# A Minibinder Against a Bacterial Tautomerase

Our starting design is a 78-residue minibinder, and its target is a bacterial tautomerase.

Target sequence: MPHLQFEFNRSLTDSDKIEFAEDVRQLFSDVMDTGTDHISISIREYGTYNLSIGRADEPKKGIAVVNADIREGRTMEQRRTLCLGFMDLIEDRWNLPKEQMYVTLTEHKGEDFHLLERYLASWQEGEDPLAD

Starting design: MSLVELLERIYERVEDPYLKWLAKRLAREVRRGAPPAKIRGAMERHIRALKEAAEEGDEDAAVGYRELAGQYEARFLQ

Backbone model:
């Protein structure tokens, strides 16, 4: 059910994006105890100066901004682990130090999440066994 | 014991979700045959996190720290 948004001020290769998205889905699944089918990820590429963080005074070193729209009900420890995991995955893949990152979580009531795929994809009962 | 077996023990022993995730992630990378440099870096991150938790009083993390640091030394320093 989450929508995970990643913004970078540089170009990324297609293979890095694909592999990163897989790693992010797995992280979310491991930490939030849910399947991967309902995890929406967007990756946005910007020019060097289209992102800035006040304490990260050199955008040329790279910047990553993350927001995760998640359902209410997870513990503070789960939410913390998710944020740390996002930063670890970014640092490992692109060698971007954590001081060049900004991560926020936005919690929503469960009723504020709509699965268009679930509405349309309820077509088959033989759905992915990893679904929630 | 294998690295994967050790990581599975760490996973079951620690309560901190971040320490659990680090163990699970590293075990997955080892099973996939990730390059040695990637394994080394991931082990270093996990050891650092276990050490920090141990310094804050997490006894299960302290055990994991000593075990994983020992395997790290055997694999990469000796």
């Amino acid at each position: 059910m989450p929508h995970l948004q990643f913004e970078f001020n540089r170009s990324l290769t297609d293979s890095d994006k694909i592999e990163f998205a897989e790693d992010v889905r797995q992280l979310f699944s491991d930490v939030m105890d849910t399947g991967t089918d309902h995890i929406s990820i967007s990756i946005r590429e910007y020019g060097t100066y289209n992102l800035s963080i006040g304490r990260a005074d050199e955008p040329k070193k790279g910047i990553a901004v993350v927001n995760a729209d998640i359902r209410e009900g997870r513990t503070m420890e789960q939410r913390r682990t998710l944020c740390l995991g996002f930063m670890d995955l970014i640092e490992d893949r692109w060698n971007l130090p954590k001081e060049q990152m900004y991560v926020t979580l936005t919690e929503h009531k469960g009723e504020d999440f709509h699965l268009l795929e679930r509405y349309l994809a309820s077509w088959q009962e033989g759905e992915d066994p990893l679904a929630d | 014991m294998s690295l994967v077996e050790l990581l599975e023990r760490i996973y079951e022993r620690v309560e901190d979700p971040y320490l659990k995730w680090l163990a699970k992630r590293l075990a997955r990378e080892v099973r996939r045959g990730a390059p040695p440099a990637k394994i080394r870096g991931a082990m270093e991150r996990h050891i650092r996190a276990l050490k920090e938790a141990a310094e804050e009083g997490d006894e299960d993390a302290a055990v994991g720290y000593r075990e994983l640091a020992g395997q790290y030394e055997a694999r990469f320093l000796q």

The binder lays helix 2 across a mostly helical patch of the target. Binder residues P17, Y18 and W21 pack against this surface, while K24, R25 and R28, joined by R45 from helix 3, pair with acidic target side chains. Every structure and outcome here is a computed prediction, not a laboratory measurement. Each mutant is compared with the current lead, the best design so far.

## 1. R28T

Binder R28, on helix 2, rests against target Q26 and forms a salt bridge with D30. When you put R28T into the binder, predicted affinity falls sharply. No reliable pose emerges, perhaps because threonine is too short to replace those contacts and has no charge.

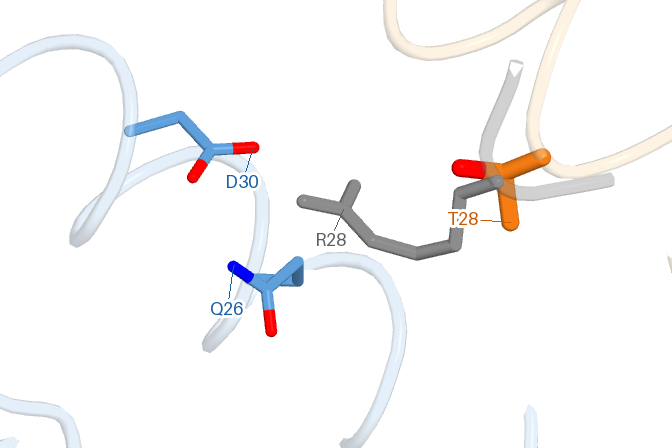
R28T beside target Q26 and D30, with the old side chain in gray, the new one in orange and target residues in blue. Throughout, dashed lines are the polar contacts of just the one model drawn; the text follows the consensus of the predictions, so the two can differ.

## 2. R28A

R28A trims the same arginine, the partner of target Q26 and D30, to a methyl group. The way I see it, this is a large loss for predicted binding. The binder's placement becomes uncertain. Alanine suits helices, so lost contacts are a likelier cause than a weakened helix.

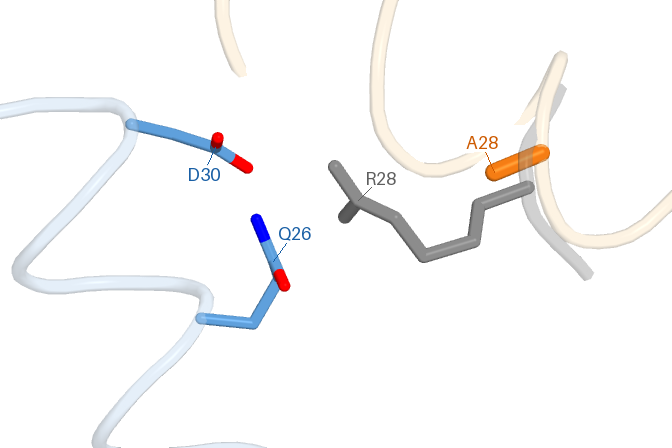
R28A with target Q26 and D30.

## 3. W21V

Binder W21, on helix 2, lies against target L27, D30, V31, G85, D88 and L89. Should the binder carry W21V, its affinity is expected to drop steeply. The complex cannot be modelled with confidence. Valine is probably too small to span the patch that the indole covers.

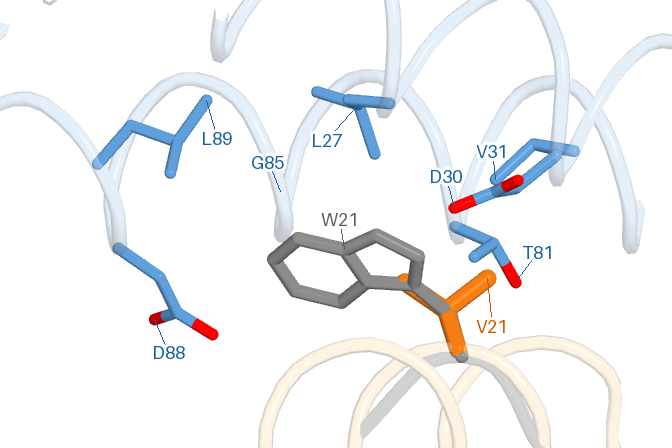
W21V laid onto the earlier design's pose, with target L27, D30, V31, T81, G85, D88 and L89.

## 4. R28H

Histidine now replaces the arginine that meets target Q26 and D30. With R28H in the binder, predicted affinity falls. There is no dependable pose to inspect, but a shorter, mostly neutral side chain would be a poor salt-bridge partner.

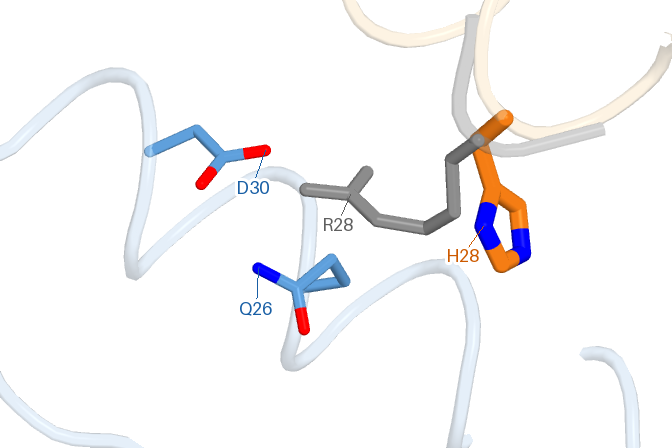
R28H with target Q26 and D30.

## 5. R45K

Binder R45 packs against target D88 and forms salt bridges with D88, E91 and D92, close to the like-charged K98. I read R45K as a loss for predicted binding. The pose is uncertain even though the charge is kept, suggesting that arginine's broad guanidinium group serves several carboxylates better than lysine's amine.

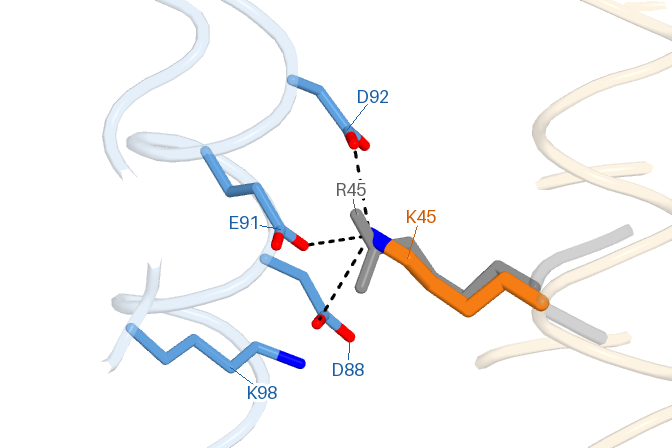
R45K with target D88, E91, D92 and K98.

## 6. W21S

Serine replaces the tryptophan that covers the target patch around L27, V31 and G85. Should the binder carry W21S, its computed affinity will fall a long way. No trustworthy arrangement is found, presumably because a small polar residue leaves this hydrophobic surface uncovered.

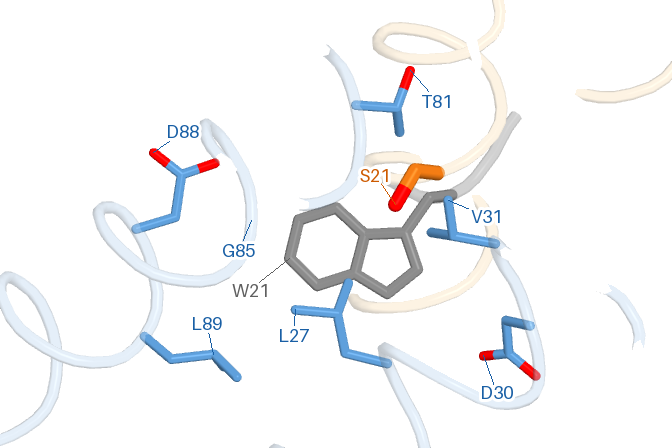
W21S with target L27, D30, V31, T81, G85, D88 and L89.

## 7. D16E

Binder D16 sits in a loop and only grazes target R80. When you put D16E into the binder, predicted affinity roughly holds. Glutamate finds no consistent partner, so there seems little to gain or lose. The starting design remains the current lead.

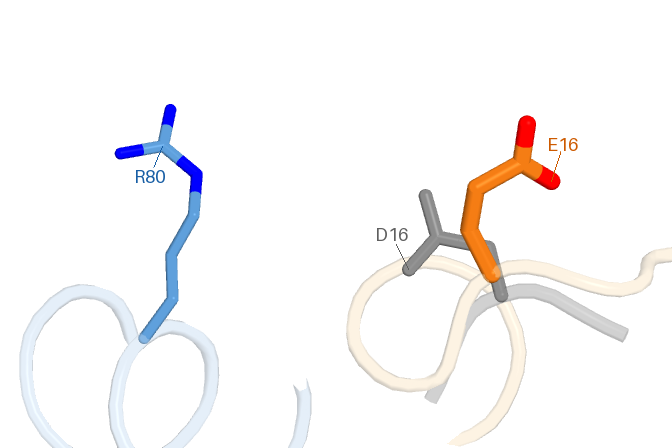
D16E with target R80.

## 8. R25G

Binder R25, on helix 2, forms a salt bridge with target D92. As I see it, R25G is a heavy loss for modelled binding. The binder has no clear placement. Glycine removes the charge and may also loosen the helix, and this mutant cannot separate those effects.

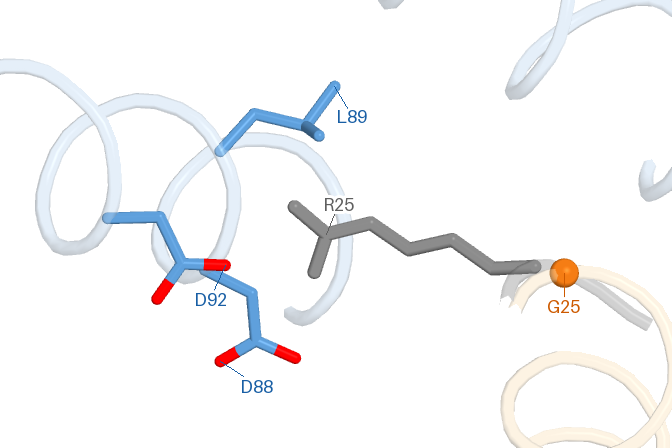
R25G with target D88, L89 and D92.

## 9. P17L

Binder P17, at the start of helix 2, contacts target E77 and T81. Should the binder carry P17L, its affinity is predicted to rise greatly. Leucine keeps both contacts, reaches target Q78 and makes a backbone hydrogen bond to E77. Unlike proline, it has a backbone NH to donate, which together with the wider packing probably explains the gain. Binder D16 now lies near the like-charged target E77, apparently a tolerable cost. This mutant becomes the current lead.

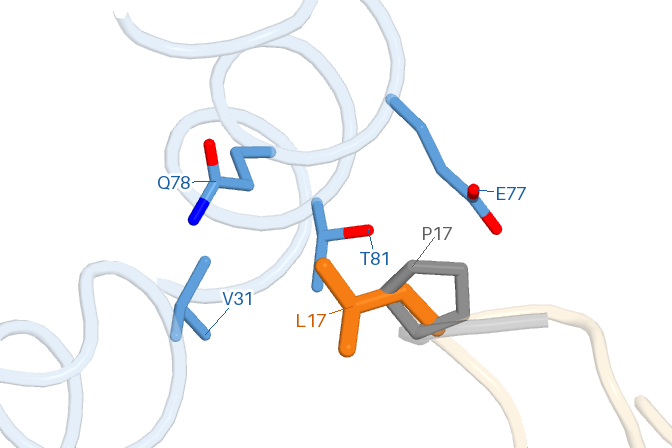
P17L with target V31, E77, Q78 and T81.

## 10. A42L

Binder A42, on helix 3, has no regular contact with the target. When you add A42L, predicted affinity rises. Leucine only brushes target D92, so the contacts do not really explain the improvement. The current lead now carries P17L/A42L.

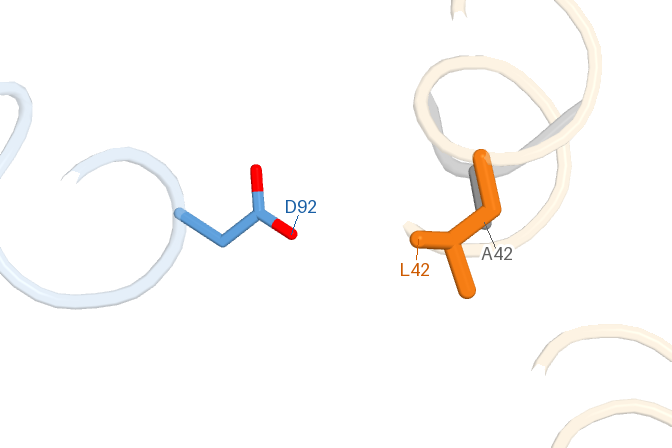
A42L with target D92.

## 11. Y18N

Binder Y18, on helix 2, packs against target T81, L84 and D88, with a backbone hydrogen bond to T81 and another hydrogen bond to D88. To my eye, Y18N is a major loss for predicted binding. Asparagine merely skims target T81 and L84. It probably lacks both the ring's packing surface and the reach to bond with D88.

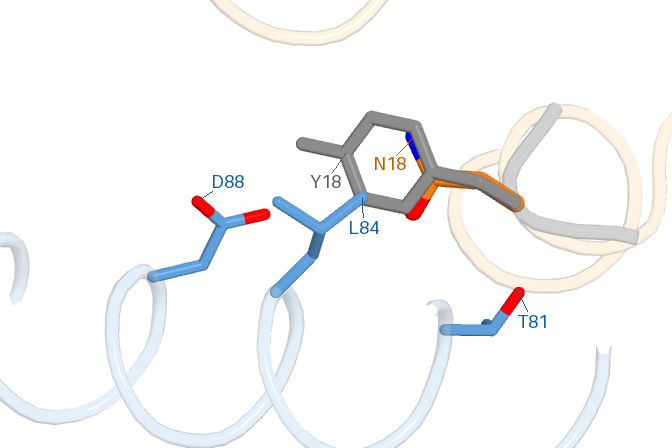
Y18N with target T81, L84 and D88.

## 12. R28E

This mutation reverses the charge of the arginine beside target Q26 and D30. Should the binder carry R28E, its modelled affinity will fall. Glutamate sits near target D30, likely turning attraction into repulsion, and binder W21 also loses its packing against that aspartate.

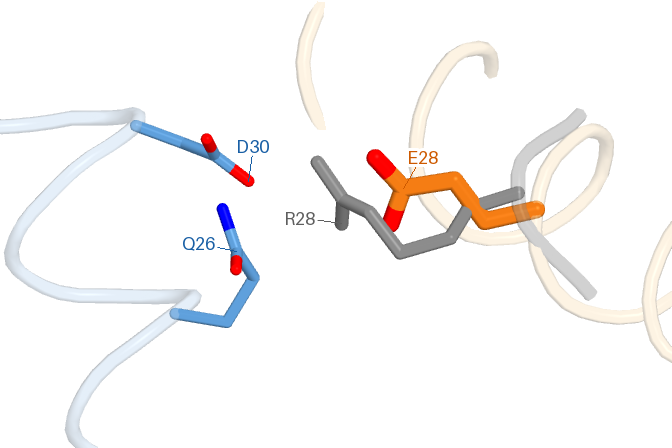
R28E with target Q26 and D30.

## 13. W21F

In the current lead, binder W21 touches target L27, D30, V31, G85 and D88. When you introduce W21F, computed affinity declines. Phenylalanine keeps target L27, D30 and V31 but loses G85 and D88, suggesting that a single ring covers only one side of the patch.

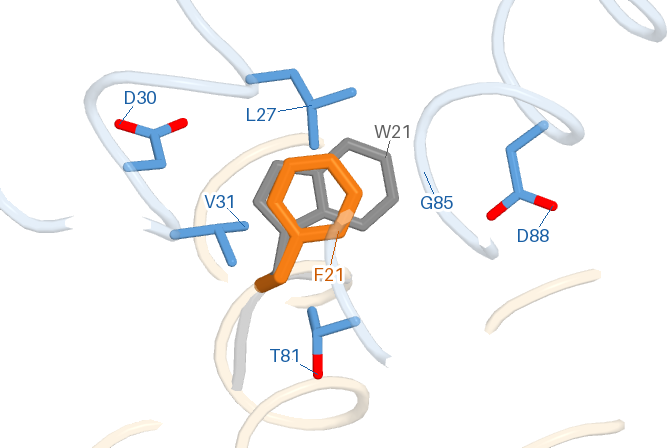
W21F with target L27, D30, V31, T81, G85 and D88.

## 14. E15K

Binder E15, in a loop, makes glancing contact with target E77. The way I see it, E15K is a non-event for predicted binding. Lysine's contact is just as faint, so the position is probably too peripheral for charge to matter much. The mutation is not carried forward.

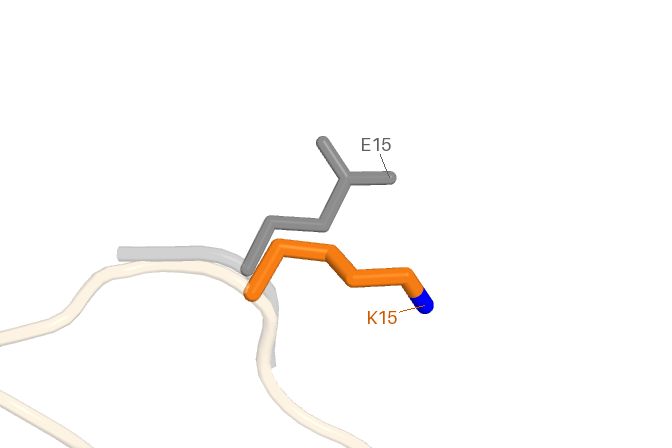
E15K, with no target residue near enough to be drawn.

## 15. R45F

Phenylalanine replaces the arginine that pairs with target D88, E91 and D92. Should the binder carry R45F, its affinity is expected to fall sharply. The ring lies against target E91 and D92, but the salt bridges are gone. Nonpolar packing appears to be a poor substitute on so acidic a surface.

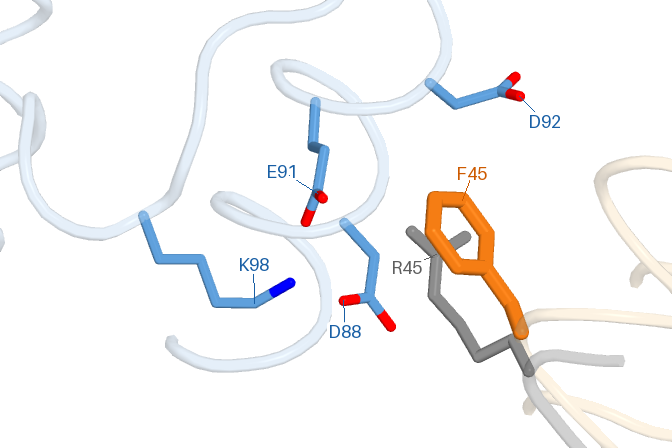
R45F with target D88, E91, D92 and K98.

## 16. R28K

Lysine takes the place of the arginine that contacts target Q26 and D30. When you put R28K into the binder, predicted affinity drops. Lysine scarcely reaches target Q26 and makes no salt bridge with D30, which also loses its contact with binder W21. Arginine's length and shape seem to matter along with its charge.

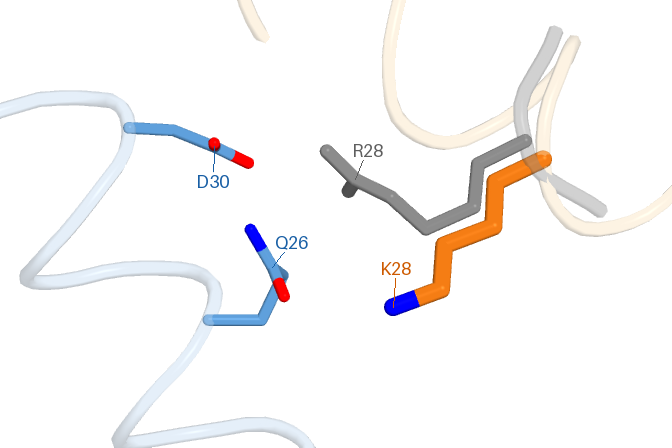
R28K with target Q26 and D30.

## 17. L17F

Binder L17 packs against target E77, Q78 and T81 and makes a backbone hydrogen bond to E77. I take L17F to be a loss for predicted binding. Phenylalanine keeps the packing partners but loses the hydrogen bond, perhaps because its bulk shifts the end of the helix. Binder D16 is no longer close to target E77, but that relief apparently does not compensate.

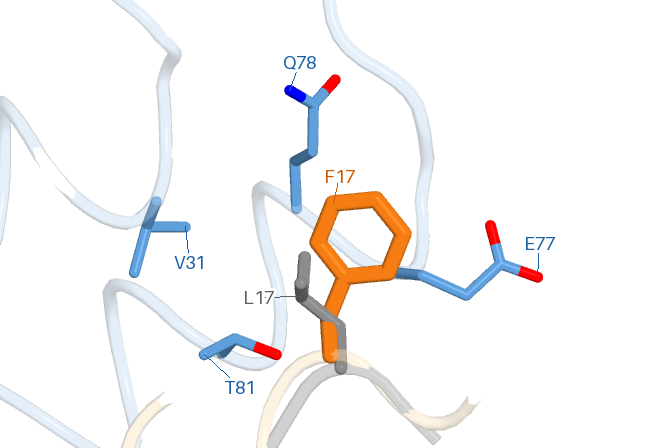
L17F with target V31, E77, Q78 and T81.

## What the target wants from a binder

The best design overall carries P17L/A42L and is predicted to bind far better than the start, with a confidently modelled interface.

Final design: MSLVELLERIYERVEDLYLKWLAKRLAREVRRGAPPAKIRGLMERHIRALKEAAEEGDEDAAVGYRELAGQYEARFLQ

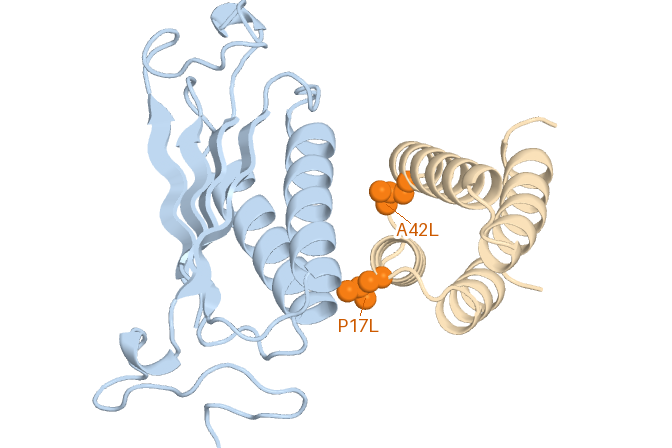
The whole final complex, with the target in pale blue, the binder in pale orange and the P17L/A42L side chains as orange spheres.

The predictions favor a packing core on binder helix 2. Position 17 does best with leucine, which combines packing with a backbone hydrogen bond to target E77. Position 18 favors tyrosine, reaching target T81, L84 and D88, and position 21 favors tryptophan, spanning from target L27 and V31 to G85 and D88.

Around that core, they favor arginines facing the target's acids: binder R25 for target D92, binder R28 for target D30, and binder R45 for target D88, E91 and D92. Leucine at binder position 42 also helps, for unclear reasons, while the loop mutations tried at 15 and 16 make little difference.

The predictions argue against shrinking either aromatic residue, placing proline or phenylalanine at 17, or removing any of these arginines. At 28 and 45, even lysine falls short.